The starting design is an antibody Fv that sits against helices and adjoining loops of a putative transposase from Gammaproteobacteria.

Target: MTRFAERFLEKGRDEGREEGIGQGEARVLLRQLTLKFGPLPDPVRARIESADADTLLRWSERVLTADQLEDVLGA

Starting design: VH: EVQLVQSGAEVKKPGASVKVSCKASGYTFTGYAIHWVRQAPGQGLEWIGYISPGSGTATYRRKFQGRVTMTADTSTSTVYMELSSLRSEDTAVYYCARFSEESPAFHYWGQGTLVTVSS VL: DVQVTQSPSSLSASVGDRVTITCRSSQSVLDSFGISLLSWYLHKPGKAPQLLIYEASKRASGVPDRFSGSGSGTDFTLTISSLQPEDFATYYCQQTYYSTWTFGQGTKVEIK

Here is the predicted structure of the unmutated complex.
């Protein structure tokens, strides 16, 4: 339990920190999209809330120049 | 400073249309959606819909679908709301509004436009 | 559809009174980040609505300290700690979490 448990706990803290960064990015993106494009449909909100950090970063880079929501969230 | 300045009061007959303007200044016009809210006499605030000025894409509350059209003119930083097939219950003060920079909450409002529908 | 209901519909109060208005949403407006997307507005005839509180408890710029908001999820309260003459108005709550943004029906605060 000792050394294996310590390593598992250490990994859990690292994953929690990465999730925290992704949640902060999702919150900022949701706000920016709502301010610019108005109310977001529930599926769109859920999609953003579940996206990983790399995806959120790509979408966030598009918001300033996008004319419509679909231009941000496209592949 | 952010300002939203609306067109003047209108008096219309039932069945007519009205087009209300909202001229925005003091910010990047295409950076924020413009919403419309109304208040009929003795009633509460009622959200109508919004337009995203960059694309001209608008979404309307279902109650107004088919009777409301919102447009934007980026060259004059002006949005328009046109309501057709007017009824007496459409008598109201109509406001344009924009969210704050921090949250989806209406910090900026136009001065309001009274639309009176009477026979 | 999300319903947002205020209580009371009206009240009478005197200058200096503590006033409490409640707002109940039929569904939680607490987002996945722990923020309740609930705002409060003041509205007087002939004037545009004024934002008082956003995100349940944050005072908008320029709003006096006597206005405070509290609550989370479904139940929210606007409190005016000491009513002033300029506070006689109609107050509205509004949810902006769900895509069909909903105002409460309003609470008219009248002079006693």
């Amino acid at each position: 339990m000792t050394r294996f448990a310590e390593r598992f706990l250490e990994k859990g803290r690292d994953e929690g920190r990465e999730e925290g960064i992704g949640q902060g990015e999702a919150r900022v993106l949701l706000r920016q999209l709502t301010l610019k494009f108005g109310p977001l449909p529930d599926p769109v909100r859920a999609r953003i809330e579940s996206a990983d950090a790399d995806t959120l970063l790509r979408w966030s880079e598009r918001v300033l120049t996008a004319d419509q929501l679909e231009d941000v969230l496209g592949a | 400073e952010v300002q939203l300045v609306q067109s003047g009061a209108e008096v219309k007959k039932p069945g007519a249309s009205v087009k209300v303007s909202c001229k925005a200044s003091g910010y990047t016009f295409t950076g924020y959606a413009i919403h419309w809210v109304r208040q009929a006499p003795g009633q509460g605030l009622e959200w109508i819909g919004y337009i995203s000025p960059g694309s001209g894409t608008a979404t309307y509350r279902r109650k107004f679908q088919g009777r409301v059209t919102m447009t934007a003119d980026t060259s004059t930083s002006t949005v328009y709301m046109e309501l057709s097939s007017l009824r007496s219950e459409d008598t109201a003060v109509y406001y344009c509004a924009r969210f704050s920079e921090e949250s989806p909450a209406f910090h900026y409002w136009g001065q309001g436009t009274l639309v009176t529908v009477s026979s | 559809d999300v319903q947002v209901t205020q209580s009371p519909s009206s009240l009478s109060a005197s200058v200096g009174d503590r006033v409490t208005i409640t707002c109940r949403s039929s569904q939680s407006v607490l987002d996945s980040f722990g923020i309740s997307l609930l705002s409060w507005y003041l509205h007087k005839p002939g004037k545009a609505p004024q934002l008082l509180i956003y995100e349940a408890s944050k005072r908008a710029s320029g709003v006096p300290d006597r206005f405070s908001g509290s609550g989370s999820g479904t139940d929210f309260t606007l409190t005016i700690s000491s009513l002033q003459p300029e506070d006689f108005a109609t107050y509205y709550c509004q949810q902006t979490y769900y895509s069909t943004w909903t105002f409460g029906q309003g609470t008219k605060v009248e002079i006693k």

Every structure and outcome here comes from computation, and none from measurement. Numbering runs sequentially along each chain, without an antibody scheme. Binder residues are marked VH or VL.

VH covers the target from Thr34 to Pro39, where a helix gives way to a loop, and also reaches target Asp67. VL lays CDR-L1 along the helical stretch from target Gln23 to Leu30. Each variant is made from, and compared with, the best design so far, called the baseline.

## VH Tyr32Phe

In CDR-H1, VH Tyr32 rests on target Leu35. With Tyr32Phe included, the binder is predicted to track the baseline closely. Phenylalanine keeps the contact, suggesting that the hydroxyl is dispensable. The baseline stands.

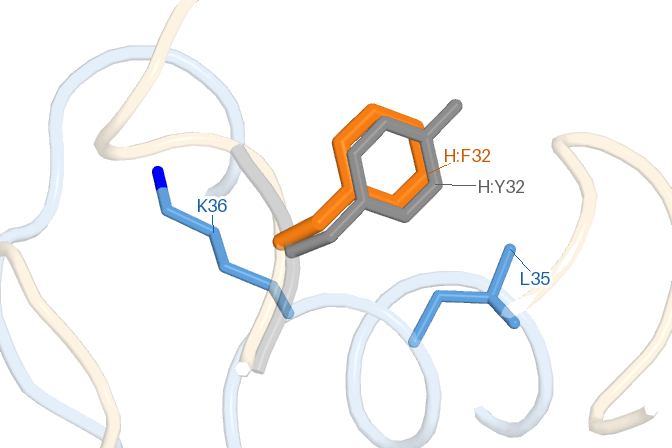
VH Tyr32Phe, with the old side chain in gray, the new one in orange, and target Leu35 and Lys36 in blue. These views use one predicted model apiece and draw its polar contacts as dashes; a bond that most other predictions lack is treated as absent in the text.

## VH Pro104Leu

VH Pro104, in CDR-H3, lies against target Thr34. Pro104Leu is likely an improvement. Leucine retains that contact and reaches target Arg31, probably because its longer hydrocarbon side chain covers more of the helix. The mutation is carried forward.

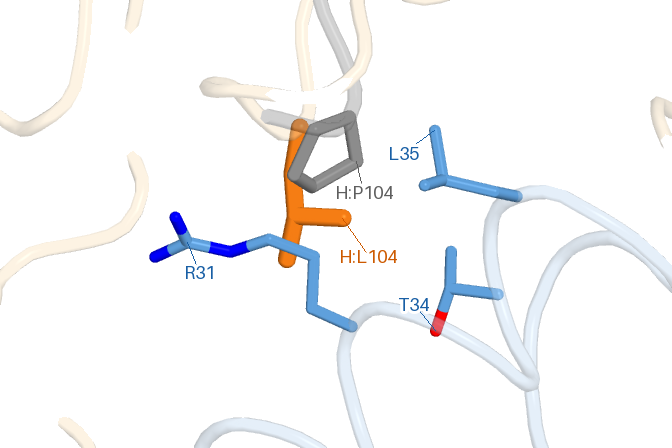
VH Pro104Leu beside target Arg31, Thr34 and Leu35.

## VH Tyr32Asp

Aspartate replaces the VH Tyr32 ring that meets target Leu35. Predicted affinity goes down sharply. The variant cannot be placed reliably on the target, so its contacts are unknown, but a charge beside a nonpolar leucine is plausibly costly. Tyrosine stays.

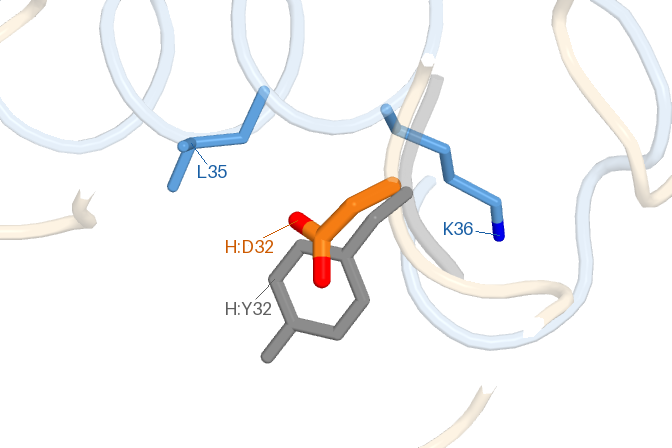
VH Tyr32Asp with target Leu35 and Lys36.

## VH Tyr50Met

In CDR-H2, VH Tyr50 covers target Phe37, Gly38 and Pro39 and hydrogen-bonds to the Phe37 backbone. The prediction for Tyr50Met is that it binds about as well as the baseline. Methionine still meets Phe37 and Pro39 without the hydrogen bond, suggesting that nonpolar coverage suffices. Shifts elsewhere, including a new backbone hydrogen bond from VH Glu101 to target Arg31, may also compensate. The mutation is not kept.

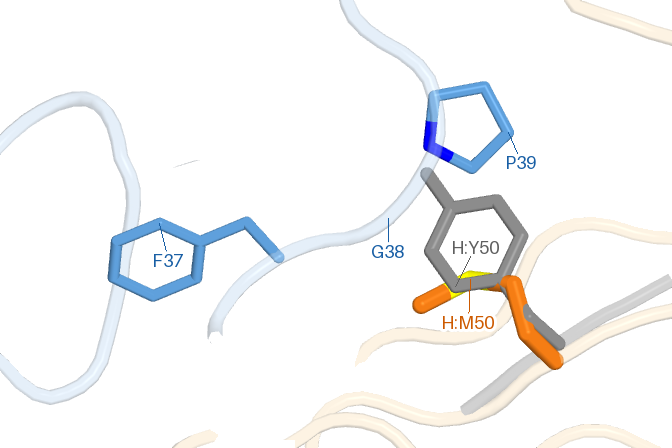
VH Tyr50Met against target Phe37, Gly38 and Pro39.

## VH Leu104Trp

VH Leu104 contacts target Arg31 and Thr34. In the model, Leu104Trp looks like neither a better nor a worse binder. Tryptophan also reaches target Leu30, but bulk beyond leucine apparently adds little. Leucine remains.

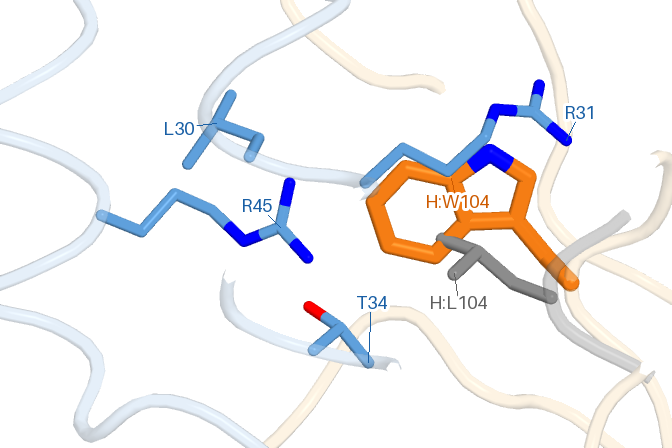
VH Leu104Trp with target Leu30, Arg31, Thr34 and Arg45.

## VL Leu37Ile

VL Leu37, which grazes target Arg45 from CDR-L1, becomes isoleucine. The computed outcome for binding is essentially no change. Isoleucine has no persistent target contact, and VL Ile35 and Lys58 no longer engage target Arg27. A similar hydrophobic side chain seems acceptable here, and the baseline stands.

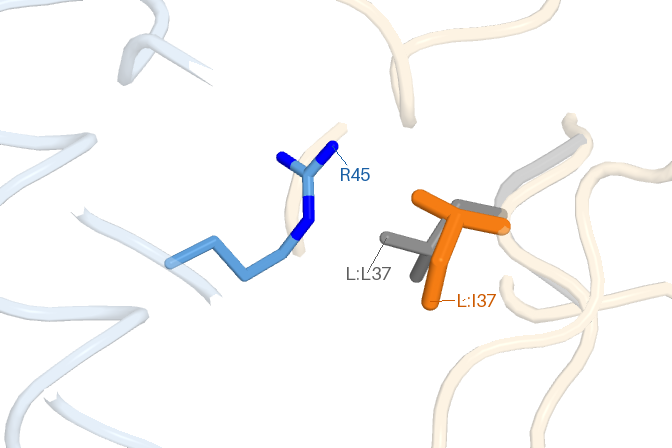
VL Leu37Ile near target Arg45.

## VL Phe33His

VL Phe33, in CDR-L1, spreads over target Gln23, Ala26, Arg27 and Leu30. With Phe33His in place, the binder is expected to match the baseline. Histidine touches only Gln23 and Arg27 but hydrogen-bonds to the Gln23 backbone, perhaps offsetting the lost packing. Phenylalanine is retained.

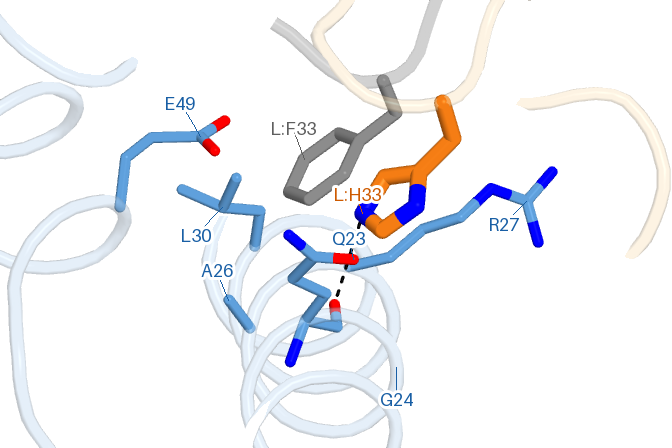
VL Phe33His with target Gln23, Ala26, Arg27, Leu30 and Glu49.

## VL Tyr97Gly

In CDR-L3, VL Tyr97 leans on target Arg45. Tyr97Gly is predicted to be an improvement. Glycine hardly reaches Arg45, but VH Ser55 gains contact with target Gln68, and VH Glu101 forms a backbone hydrogen bond to target Arg31. Meanwhile VH Leu104 loses target Thr34, and VL Ile35 loses target Arg27. Removing the ring may let the Fv settle differently, although these mixed changes give no clear cause. Glycine joins the baseline.

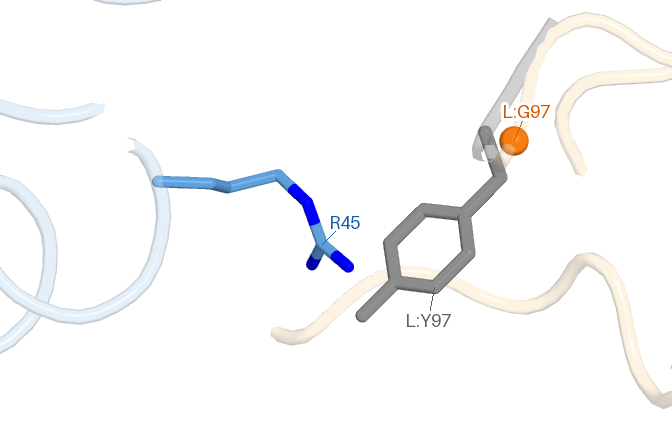
VL Tyr97Gly beside target Arg45.

## VH Phe99Leu

VH Phe99, in CDR-H3, presses against target Thr34 and Leu35. Predicted affinity for Phe99Leu goes up. Leucine keeps both contacts, and VH Leu104 regains target Thr34, while VH Ser55 lets go of target Gln68. The smaller side chain may let CDR-H3 fit the helix more closely. This variant becomes the baseline.

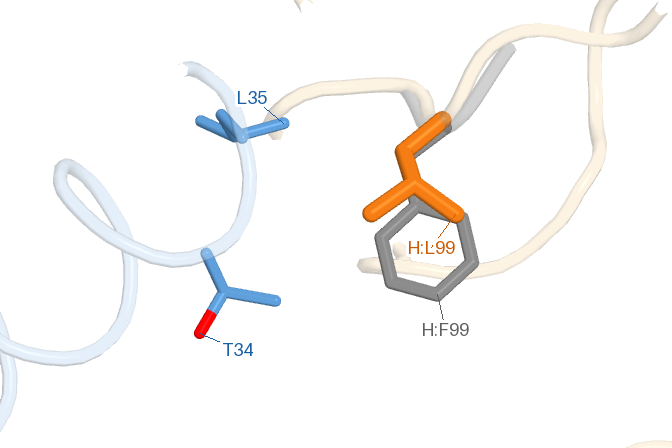
VH Phe99Leu against target Thr34 and Leu35.

## VH Glu101Ser

VH Glu101, also in CDR-H3, touches target Leu35 and makes a backbone hydrogen bond to target Arg31. The verdict on Glu101Ser is about the same predicted binding. Serine preserves both interactions, so the acidic group appears unnecessary. The baseline keeps glutamate.

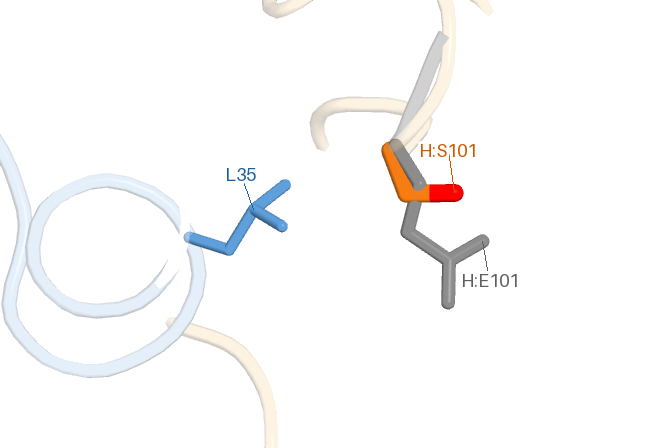
VH Glu101Ser beside target Leu35.

## VL Ser99Thr

VL Ser99, in CDR-L3, brushes target Pro39, Leu40 and Pro41. As modelled, Ser99Thr looks no stronger or weaker than the baseline. Threonine makes the same faint contacts, its extra methyl apparently finding little to grip. Serine stays.

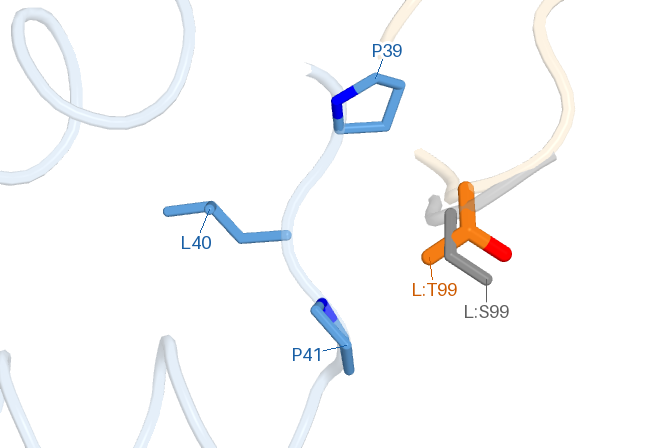
VL Ser99Thr near target Pro39, Leu40 and Pro41.

## VH Tyr32Ile

VH Tyr32, still resting on target Leu35, is changed to isoleucine. The predicted result is no real change in binding. Isoleucine only skims target Leu35 and Lys36, which suggests that aspartate's problem is its charge more than the missing ring. Tyrosine is retained.

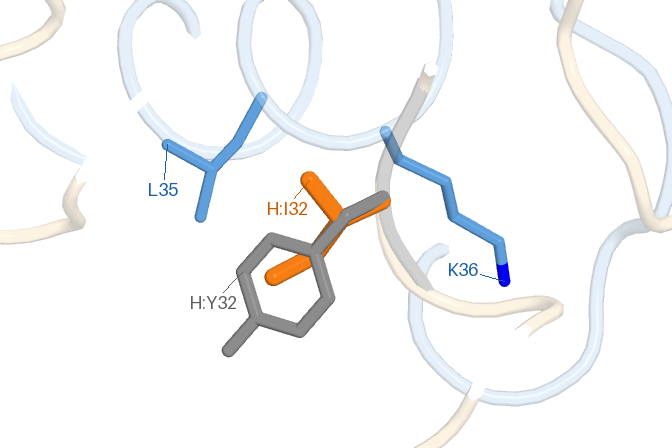
VH Tyr32Ile with target Leu35 and Lys36.

## VL Leu30Glu

VL Leu30, in CDR-L1, has no lasting contact with the target. With Leu30Glu included, predicted binding stays close to the baseline. Glutamate finds no partner either, probably lying too far from the target to matter. It is not adopted.

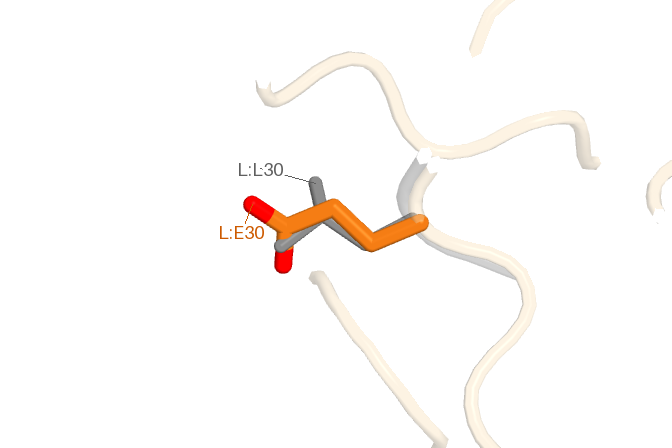
VL Leu30Glu, with no target residue close enough to draw.

## VH Ser103Trp

In CDR-H3, VH Ser103 lightly touches target Arg31. Ser103Trp is likely a setback. Tryptophan only grazes target Arg31 and Leu35, while VH Glu101 loses its hold on both and VH Leu104 loses Arg31. The bulky ring seems to displace its neighbours from the helix. Serine remains.

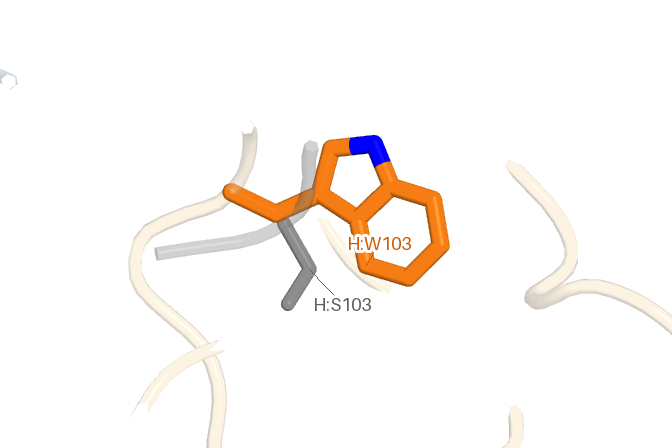
VH Ser103Trp, with no target residue within drawing range.

## VL Leu37Glu

In the current baseline, VL Leu37 makes no consistent target contact. Predicted affinity for Leu37Glu goes down. Glutamate makes none either, yet VH Glu101 and Leu104 both lose target Leu35. Since isoleucine is tolerated, the charge may disturb CDR-H3 indirectly. The baseline keeps leucine.

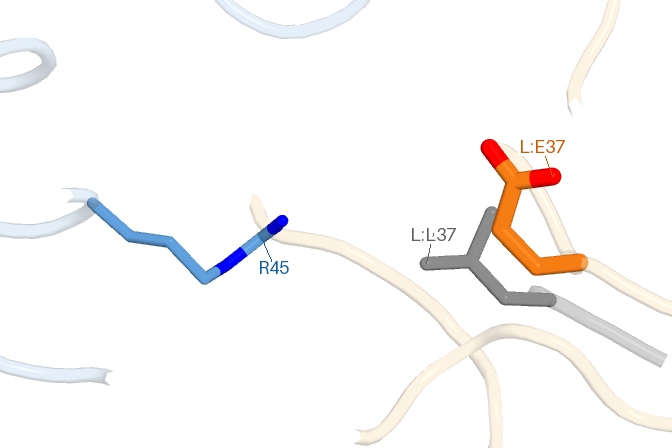
VL Leu37Glu near target Arg45.

## VH Ser103Gln

Glutamine replaces VH Ser103, which just reaches target Arg31. This variant is expected to bind about as well as the baseline. The contact stays marginal, and flexible glutamine can presumably avoid the crowding attributed to tryptophan. The baseline is unchanged.

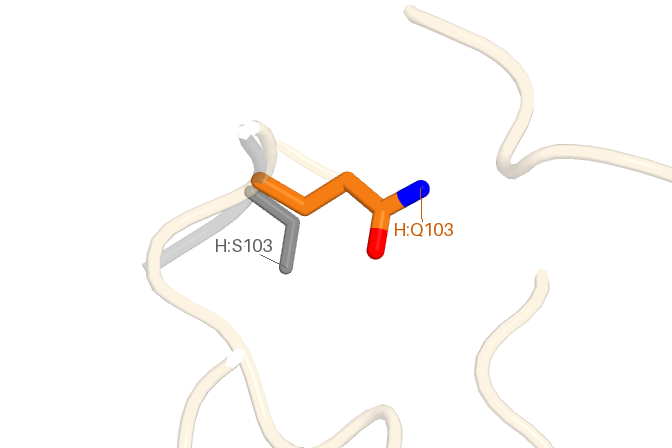
VH Ser103Gln, with no target residue near enough to show.

## VH Tyr50Trp

VH Tyr50 covers target Phe37 through Pro39, now hydrogen-bonding to the Pro39 backbone. In the prediction, Tyr50Trp looks level with the baseline. Tryptophan lies on target Gly38 and Pro39 and hydrogen-bonds to the Phe37 backbone. As with methionine, another large side chain seems able to cover this loop. Tyrosine stays.

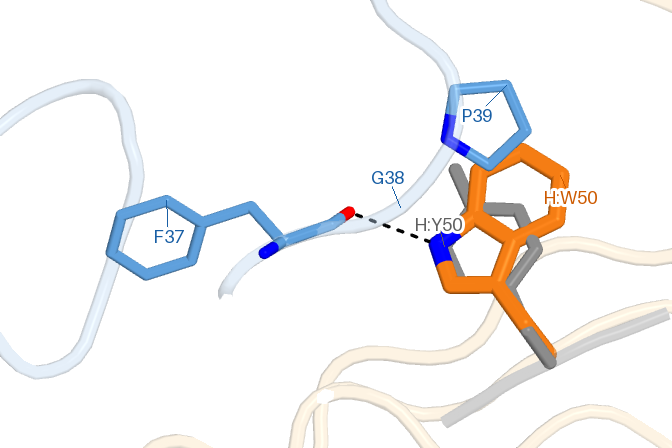
VH Tyr50Trp against target Phe37, Gly38 and Pro39.

## VH Ala33Gln

VH Ala33, whose CDR-H1 backbone hydrogen-bonds to the backbone of target Leu35 and Lys36, becomes glutamine. The computed outcome for binding is a steep decline. No trustworthy bound arrangement emerges. Backbone pairing requires a close approach, which the longer side chain probably obstructs. Alanine is kept.

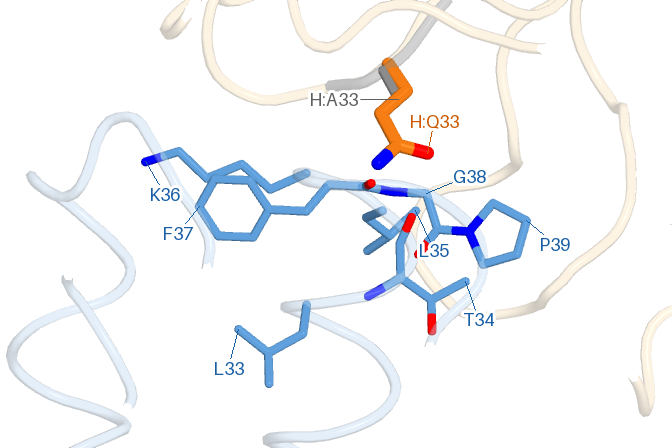
VH Ala33Gln laid onto the earlier design's pose, with target Leu33 through Pro39.

## What the target wants

The best design combines VH Pro104Leu, VL Tyr97Gly and VH Phe99Leu. It is predicted to bind far better than the start, with a confidently modelled interface.

Final design: VH: EVQLVQSGAEVKKPGASVKVSCKASGYTFTGYAIHWVRQAPGQGLEWIGYISPGSGTATYRRKFQGRVTMTADTSTSTVYMELSSLRSEDTAVYYCARLSEESLAFHYWGQGTLVTVSS VL: DVQVTQSPSSLSASVGDRVTITCRSSQSVLDSFGISLLSWYLHKPGKAPQLLIYEASKRASGVPDRFSGSGSGTDFTLTISSLQPEDFATYYCQQTGYSTWTFGQGTKVEIK

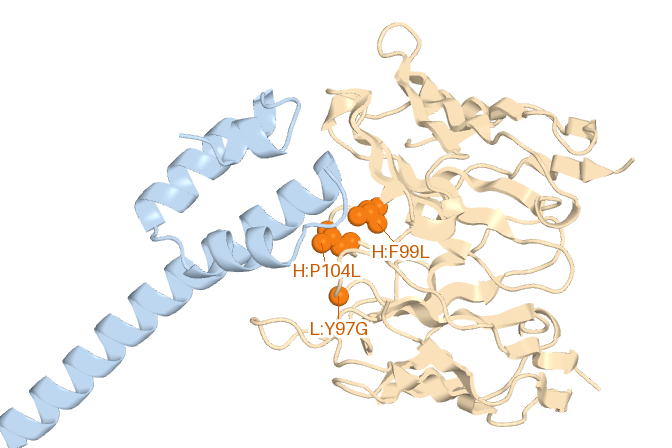
The final complex, with the target in pale blue, the binder in pale orange, and side chains that differ from the start as orange spheres.

The predictions favor a close fit around target Arg31 to Pro39. A small residue at VH 33 suits backbone pairing with the helix end, while leucines at VH 99 and 104 cover target Thr34 and Leu35, the latter also reaching Arg31. VH 50 covers the following loop about equally well with tyrosine, methionine or tryptophan, and VH His35, VH Trp47 and VL Trp101 gather around target Pro39.

Further along the helix, VL 33 accepts phenylalanine or histidine. The model also shows polar links that no variant tests: VH Ser52 and Ser55 bond to the backbones of target Lys36 and Asp67 respectively, VL Ser32 bonds to target Glu49, and VL Glu55 forms salt bridges with target Arg27 and Arg31.

More bulk is not reliably better, and the predictions prefer glycine to tyrosine at VL 97. They favor keeping VH 32 and VL 37 hydrophobic rather than acidic, and avoiding a long side chain at VH 33 or a bulky ring at VH 103.